The target is a DUF3127 domain-containing protein, possibly just one domain of the full chain, and the binder is a nanobody of 117 residues.

Target sequence: MDLVLNCKVKKVGQLQTGTSKAGNPWQKRNLLVEEIGSMYAKEVYFYVMGNLCDLQLKEGDTITAHLEIRAREYQGKYYNEVGCFKIDMPQLAQAPAPAPSPAPAQPERRDDLPF

Starting nanobody: QVQLQESGGGLVEAGGSLRLSCLGSGLSYGFFQMGWFRQAPGKEREFVASIYRYGDSTNYADSVKGRFTISRDNAKNTVYLQMSSLKPEDTAVYYCAGDLDIYTSVWGQGTQVTVSS

Modelled complex:
């Protein structure tokens, strides 16, 4: 099921990384968002994987999230997992080069890892 | 029961190409990530490539970057490894492995790839 949610980012979780039991590298990030256009705004919590973790989302960003919900069974009980596999963002207009401030000093790692 | 089935291995000359397939069965939304690994005789199994169920996120071992391409057809529950510019050192048994979550993985039986000079 492909569920499309227009929402505003409320919290951006810490990047989680690791290696699966098989040895596949993974990265994951949880997002808390608030639905746009609802009379009673609902908060939705979901995760992103892979390159979506690198989108540099900030609190207040407006996004369209494409969600997949699936049931998972554990010890005879069912619960839903909510994953996001695509995010659409309006491209922000590029501001003219900022005169007074240096560019943010967020170094990219330069090694053999694709970060 | 989730099962993986590799195919497409064989003998190929150096510089040649080969496409491996990994068919999943018993899946619903089970594999959030699929990967390829290889093991040459007398060596440890090593990571080759992986792909997420959705999105275009892929990972490659440095030794295969630019030569191998992983792709996925979700409608067929199949993951592919397109191997190009093959070298004798690519000779190995190739395994696919699927992650149902970070704690639970399923392995295929393996397919032999042999690259002759």
């Amino acid at each position: 099921m492909d569920l499309v949610l227009n929402c505003k980012v409320k919290k951006v979780g810490q990047l989680q990384t690791g290696t699966s039991k098989a040895g596949n590298p993974w990265q994951k990030r949880n997002l808390l968002v608030e639905e746009i256009g609802s009379m009673y705004a609902k908060e939705v919590y979901f995760y992103v994987m892979g390159n979506l973790c690198d989108l540099q989302l900030k609190e207040g960003d407006t996004i369209t999230a494409h969600l997949e919900i699936r049931a998972r069974e554990y010890q005879g009980k069912y619960y839903n997992e909510v994953g996001c596999f695509k995010i659409d963002m309006p491209q922000l207009a590029q501001a003219p080069a900022p005169a007074p401030s240096p560019a943010p000093a967020q170094p990219e790692r330069r090694d053999d890892l694709p970060f | 029961q989730v099962q993986l089935q590799e195919s497409g291995g064989g003998l190929v000359e150096a510089g040649g190409s080969l496409r491996l397939s990994c068919l999943g069965s018993g899946l619903s939304y089970g594999f959030f990530q699929m990967g390829w690994f290889r093991q040459a005789p007398g060596k440890e199994r090593e990571f080759v490539a992986s792909i997420y169920r959705y999105g275009d996120s892929t990972n490659y071992a440095d030794s295969v970057k630019g030569r191998f391409t992983i792709s996925r057809d979700n409608a067929k529950n199949t993951v592919y490894l397109q191997m190009s510019s093959l070298k004798p050192e690519d000779t190995a048994v190739y395994y696919c492995a699927g992650d149902l979550d970070i704690y639970t993985s399923v392995w295929g039986q393996g397919t032999q790839v042999t690259v002759s000079s």

Numbering runs straight along each chain, without an antibody scheme. The site of interest on the target takes in two strands and their connecting loop, from T19 to Q27, along with Y47, M49 to N51, E68, R70 and G83 to F85. It mixes exposed backbone, hydrophobic side chains and a few charges.

All structures and binding outcomes here come from a model, and none has been measured. Each round makes swaps in the incumbent, the best nanobody so far. The first incumbent is the starting design, which the model cannot place on the target with confidence.

Q: Is a variant with Q33→N in CDR1 and D101→Y in CDR3 worth pursuing?

A: No, it is predicted to bind worse. One swap shortens an amide and the other trades an acid for an aromatic ring. Neither design has a reliable pose, so contacts cannot explain the drop.

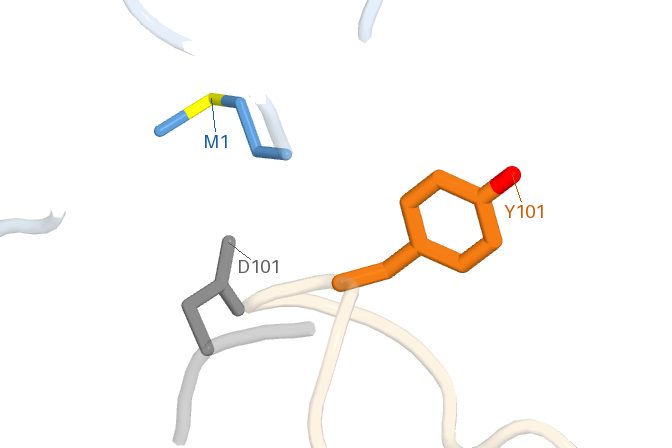
D101→Y near target M1, with the old binder laid onto the new pose, the old side chain in gray, the new in orange and the target in blue. Dashes in these pictures mark polar contacts in a single prediction; only those that persist from model to model count as bonds in the text.

Q: How do Y52→R in CDR2 and S105→G in CDR3 affect the bound state?

A: The model destabilises it. An aromatic ring gives way to a flexible positive charge, and a small hydroxyl disappears. The placement stays uncertain, and the starting design remains the incumbent.

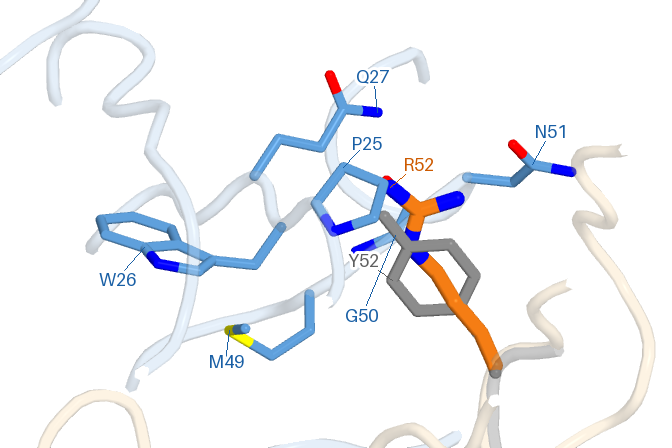
Y52→R near target W26, M49 and G50, with the old binder laid onto the new pose.

Q: Would N59→D in CDR2 and I102→F in CDR3 be expected to raise or lower binding?

A: Lower it, most likely. The pair adds a negative charge and a larger hydrophobic group, but yields no trustworthy interface to interpret.

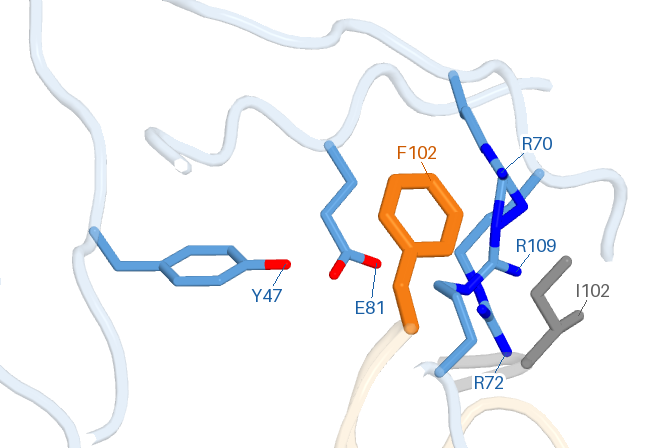
I102→F near target Y47, R70 and R72, with the old binder laid onto the new pose.

Q: Are the CDR2 swaps Y52→L and N59→S worth keeping?

A: No, predicted binding is weaker. Both side chains shrink, and the nanobody still has no settled position on the target.

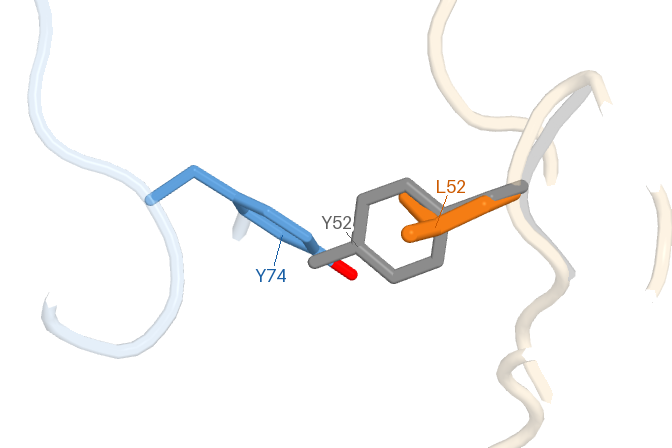
Y52→L near target Y74, with the old binder laid onto the new pose.

Q: What happens to the bound state with Y29→E and Q33→E in CDR1?

A: It is predicted to be less stable. The loop gains two acids, but without a dependable pose there is no telling what they face.

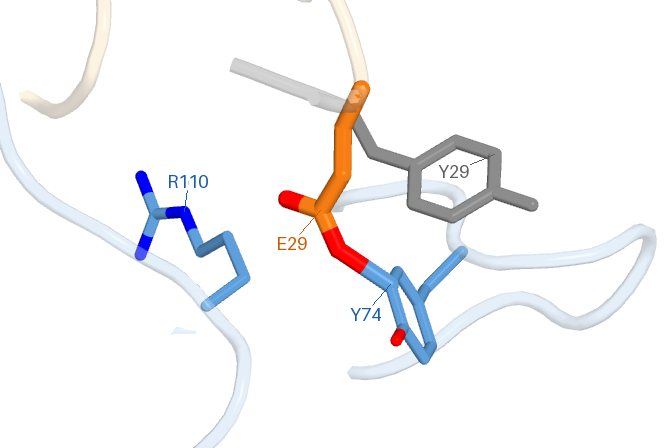
Y29→E near target Y74 and R110, with the old binder laid onto the new pose.

Q: Should Y29→D in CDR1, Y54→L in CDR2 and I102→P in CDR3 raise or lower binding?

A: Raise it greatly, the model says, and a confident pose appears. Binder L54 nestles against target Y47, E68, G83, C84 and F85, a largely hydrophobic patch that suits a compact, nonpolar side chain. Binder P102 makes a backbone-to-backbone hydrogen bond with target K21, and its ring may hold CDR3 in shape. Binder D29 only grazes target R70.

L54 has the broadest contacts of the three, but the swaps arrive together and share the credit. All three enter the new incumbent.

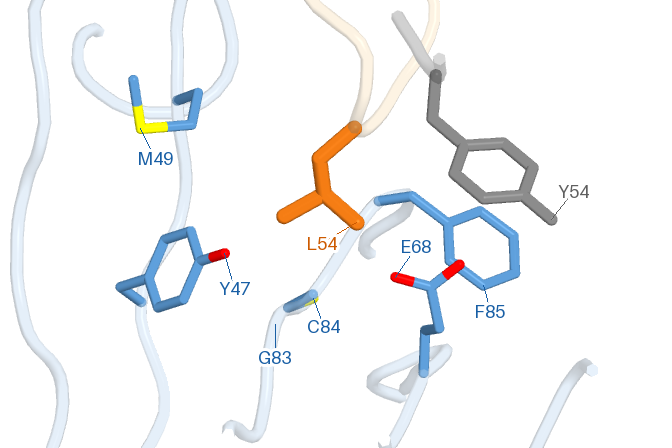
Y54→L among target Y47, M49, E68, G83, C84 and F85.

Q: Is it worth pursuing M34→K in CDR1 with D99→N and Y103→Q in CDR3?

A: No, predicted binding is far worse. Binder N99 keeps the hydrogen bonds that D99 makes to target S20 and N24, though without the charge. Position 103 gives up packing against target P107 for a faint touch on K21, and binder Q33 moves its hydrogen bond from the backbone of target N24 to that of P25.

Position 34 loses only a marginal contact with target N24. It usually points into a nanobody's core, however, so burying a lysine there may be costly.

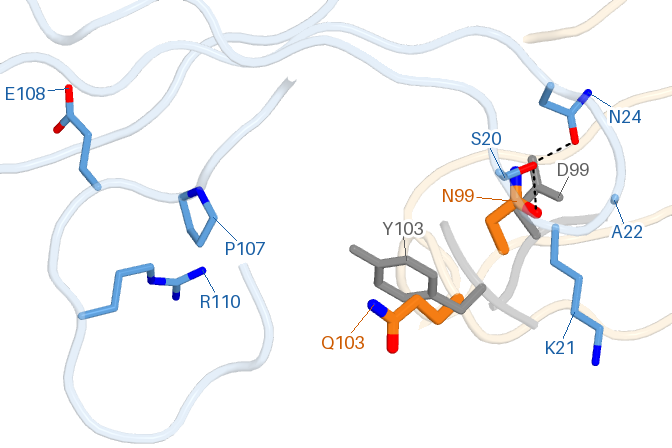
D99→N and Y103→Q with target S20, K21, N24 and P107.

Q: How would you characterise the effect of D56→G in CDR2 and L100→Y in CDR3 on the bound state?

A: It is stabilised in the model. Position 56 has no lasting target contact before or after, while binder Y100 gains a hydrogen bond from its backbone to target R72. That bond does not use the ring, so the benefit may be indirect, with glycine easing the CDR2 turn or tyrosine shaping CDR3. Both swaps join the incumbent.

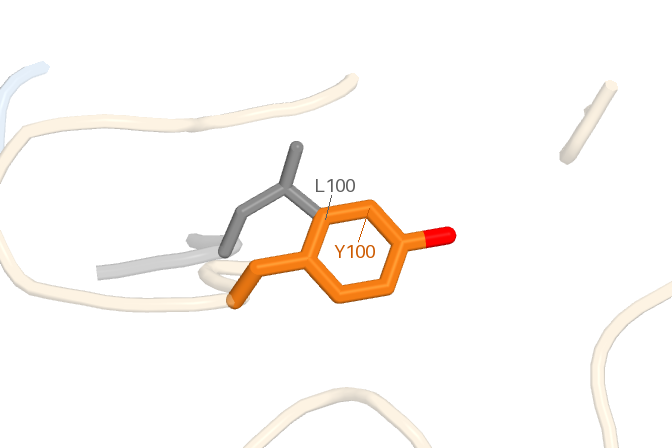
L100→Y, with no target residue close enough to be drawn.

Q: Which way would S57→A in CDR2 and P102→V in CDR3 be expected to move binding?

A: Sharply down. Binder A57 still lies against target G50 and N51, but lacks the hydroxyl that bonds to the N51 backbone. Binder V102 keeps the bond to target K21 and the packing on W26, yet loses F115. Binder F32 also loses target F115, and binder L54 loses C84. A missing hydrogen bond and a looser CDR3 are both plausible causes.

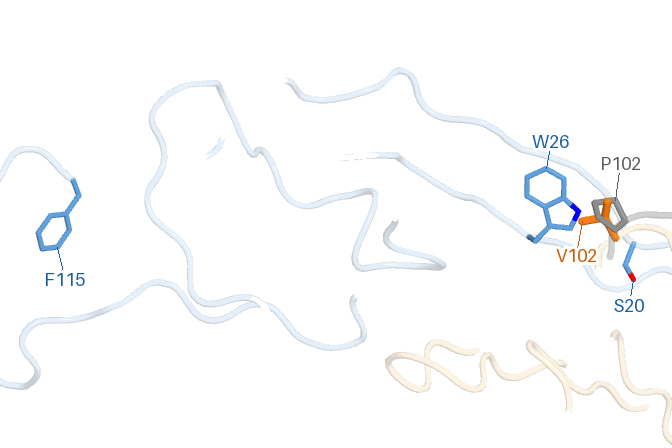
P102→V with target S20, W26 and F115.

Q: Do Y52→W and R53→K in CDR2 make a variant worth pursuing?

A: No, it is predicted to bind far worse, and the pose becomes unreliable. In the incumbent, binder Y52 rests on target W26, M49 and G50 and hydrogen-bonds to the Q27 backbone. Binder R53 forms a salt bridge with target E68 and lies against R70 despite their like charges. Tryptophan is bulkier and has no hydroxyl, while lysine keeps the charge but lacks arginine's flat, multi-donor tip. Either could spoil the fit.

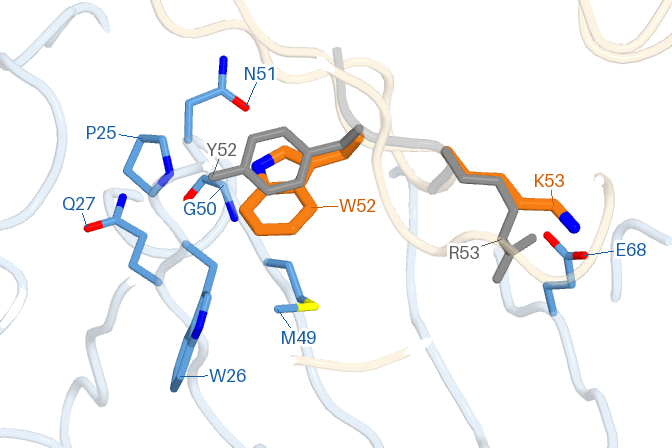
Y52→W and R53→K with target W26, Q27, M49, G50 and E68.

Q: What do Y52→L and G55→S in CDR2 do to the bound state?

A: They strongly destabilise it in the model, leaving no convincing pose. Leucine cannot reproduce tyrosine's hydrogen bond to target Q27 or its flat face. Binder G55 just brushes target F85, and a serine there might crowd that residue or strain the turn.

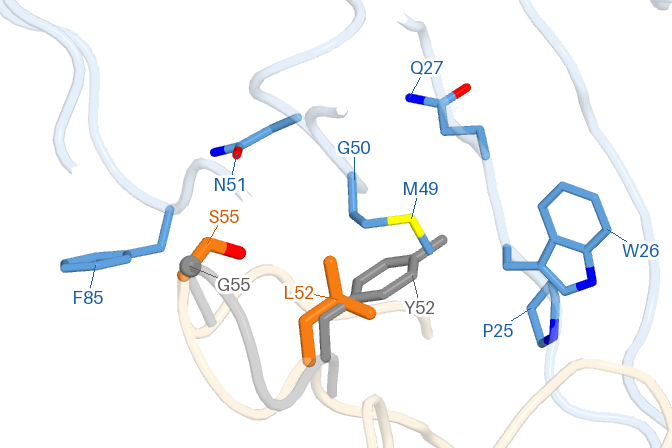
Y52→L and G55→S with target W26, Q27, M49 and F85.

Q: Would R53→H in CDR2 and Y100→L in CDR3 be expected to strengthen or weaken binding?

A: Weaken it, by a wide margin. Histidine is shorter and mostly neutral, so the salt bridge to target E68 becomes a plain hydrogen bond and the packing on R70 goes. Restoring binder L100 loses the backbone bond to target R72. Elsewhere, binder Y52 gains a bond to the target P25 backbone and binder F32 leaves F115. The salt bridge is a reasonable suspect, but this round also undoes part of an earlier improvement.

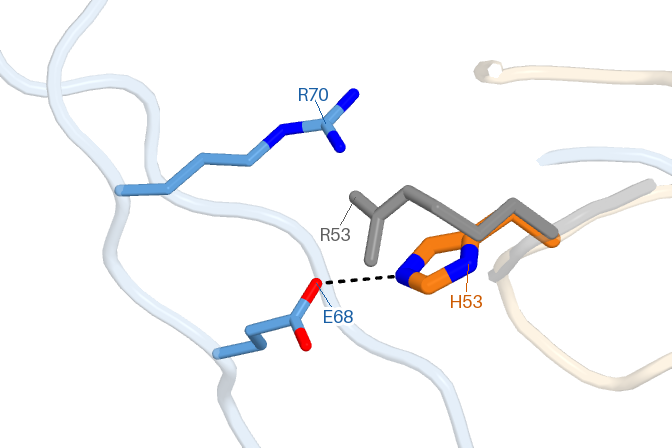
R53→H with target E68 and R70.

Q: Is G35→H in CDR1, with S50→L and L54→Y in CDR2, a combination to pursue?

A: No, predicted binding falls steeply, and the pose shifts. Binder Y54 leaves the patch that leucine fills and instead meets target N51, L52, L55, K86 and I87. Binder H35 presses against target N24, while binder L50 hardly reaches it, and binder Q33 and F37 lose their packing on target N24 and G23. All three side chains grow, which suggests the original arrangement has too little room for them.

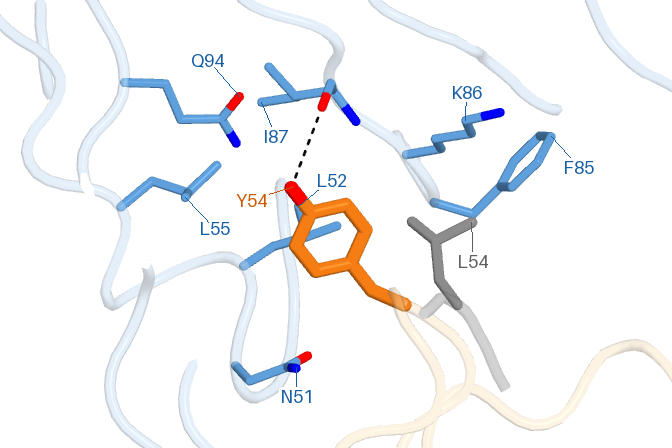
L54→Y near target N51, L52, L55, K86 and I87, with the old binder laid onto the new pose.

Q: How does the bound state respond to D29→Y in CDR1, with P102→I and T104→S in CDR3?

A: It is predicted to be much less stable. The backbone of binder D29 bonds to target R70 in the incumbent, whereas tyrosine only packs there and removes a complementary charge. Binder I102 loses the bond to target K21, keeps W26 and trades F115 for E108. Binder F32 loses F115 too, and binder S104 merely skims target K21. Two of these swaps restore starting residues, so L54 appears insufficient to hold the earlier gain by itself.

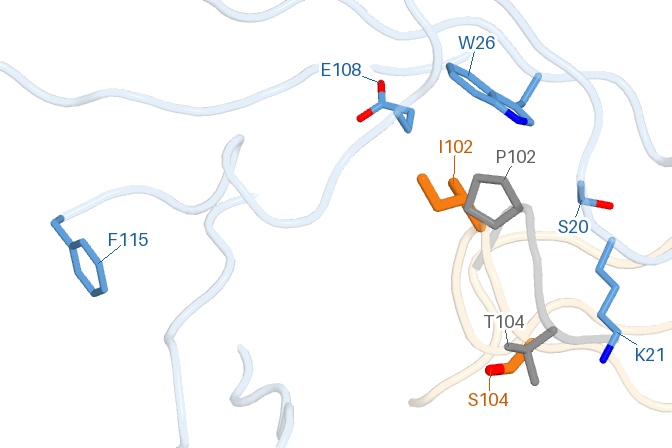
P102→I and T104→S with target K21, W26, E108 and F115.

Q: Are Y52→V, L54→D and N59→K, all in CDR2, likely to raise or lower binding?

A: Lower it a great deal, according to the model, which can no longer place the nanobody reliably. Valine is too short to mimic tyrosine, and aspartate would bring a negative charge to a hydrophobic patch beside target E68. Lysine replaces an asparagine that rests on target P25. Any of these could contribute.

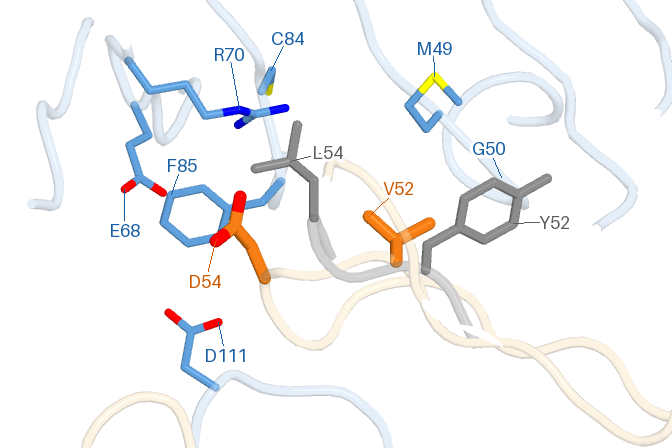
L54→D and Y52→V with target M49, G50, E68, C84 and F85.

Q: Are L54→S and G55→A in CDR2 worth taking forward?

A: No, computed binding is far weaker and the pose is uncertain. Serine offers little to cover target Y47, C84 and F85, and alanine adds a methyl where the turn may need glycine's freedom. Binder Y52 is untouched, so it evidently cannot secure the pose alone.

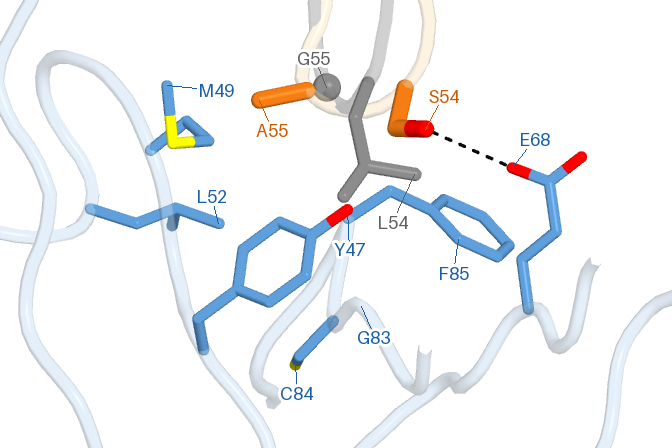
L54→S and G55→A with target Y47, G83, C84 and F85.

Q: What is the impact of Y52→W in CDR2 and S105→A in CDR3 on the bound state?

A: The model shows a large destabilisation, with no dependable pose. Binder S105 sits against target A22 and hydrogen-bonds to its backbone. The two swaps therefore each remove a hydroxyl from a residue that bonds to target backbone.

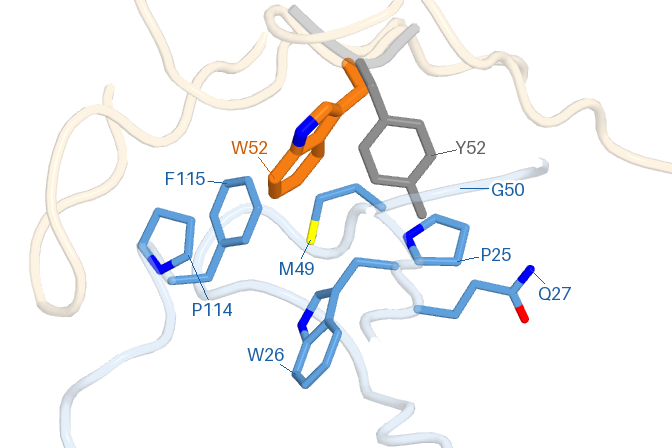
Y52→W with target P25, W26, Q27, M49 and G50.

Q: Would Y52→W in CDR2 with Y103→L in CDR3 be expected to raise or lower binding?

A: Lower it substantially, and the pose is again lost. Binder Y103 has only glancing contacts with target K21 and P114, so suspicion falls on the tryptophan. W52 fares badly with three different partners, although it is never tested alone.

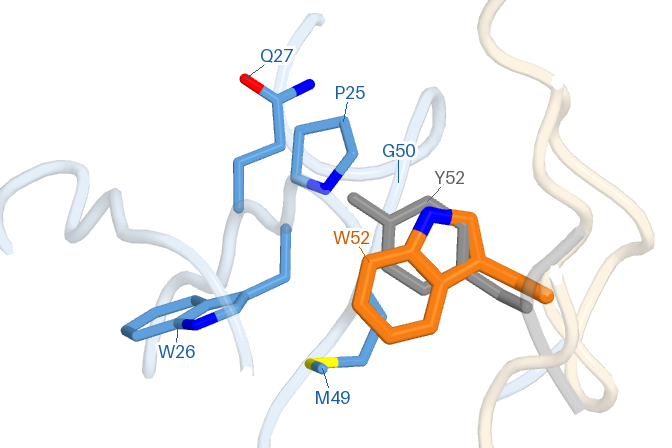
Y52→W beside target W26, Q27, M49 and G50.

Q: Is a variant with G30→S in CDR1 and Y103→D in CDR3 worth pursuing?

A: Yes, it is predicted to bind better, though the contacts say little about why. Position 30 loses its light touch on target R70, and binder D103 only grazes target K21. An acid near that lysine may help electrostatically, but no salt bridge appears. Both swaps are kept.

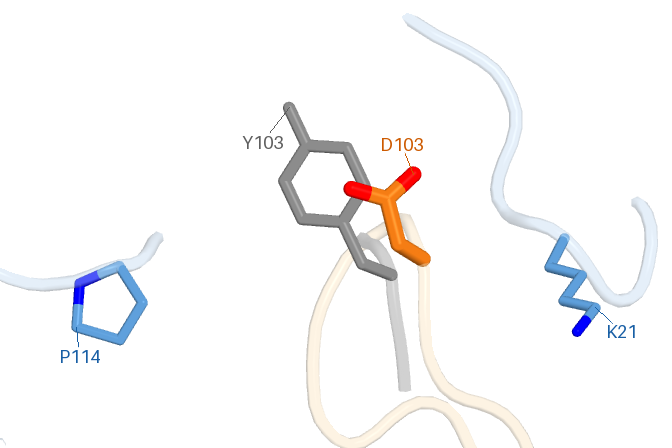
Y103→D with target K21 and P114.

This last incumbent is the best design overall, with a confident modelled interface and far better predicted binding than the start. It carries Y29→D, G30→S, Y54→L, D56→G, L100→Y, I102→P and Y103→D.

Final nanobody: QVQLQESGGGLVEAGGSLRLSCLGSGLSDSFFQMGWFRQAPGKEREFVASIYRLGGSTNYADSVKGRFTISRDNAKNTVYLQMSSLKPEDTAVYYCAGDYDPDTSVWGQGTQVTVSS

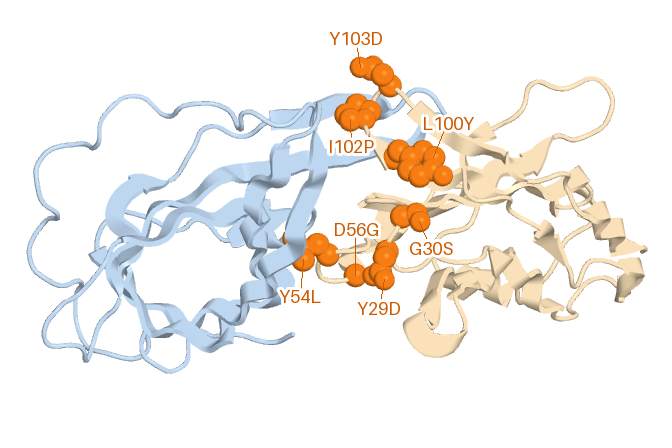
The whole final complex, with the target in pale blue, the binder in pale orange and side chains that differ from the start as orange spheres.

So what does this target want? No swap is tested alone, but the predictions favor a closely fitted CDR2. That means tyrosine at binder position 52, pairing a ring against target W26 and M49 with a bond to the Q27 backbone. It also means arginine at 53 for target E68, a compact hydrophobic leucine at 54 for Y47, C84 and F85, glycine at 55, and a serine hydroxyl at 57 for the N51 backbone.

Along the target's S20 to W26 stretch, the predictions favor small polar residues and a constrained CDR3. Binder D99 bonds to target S20 and N24, binder P102 to K21, binder S105 to A22 and binder Q33 to N24. Aromatic binder residues F32, F37, F47 and W107 pack around the same stretch, while the backbone of binder D29 reaches target R70.

The predictions disfavor replacing binder Y52 or P102, putting a polar or larger residue at 54, losing the charge at 53, adding bulk at 35 and 50, or placing a charge at 34. The best room for variation seems to lie at the edges, at binder positions 30, 56, 100 and 103.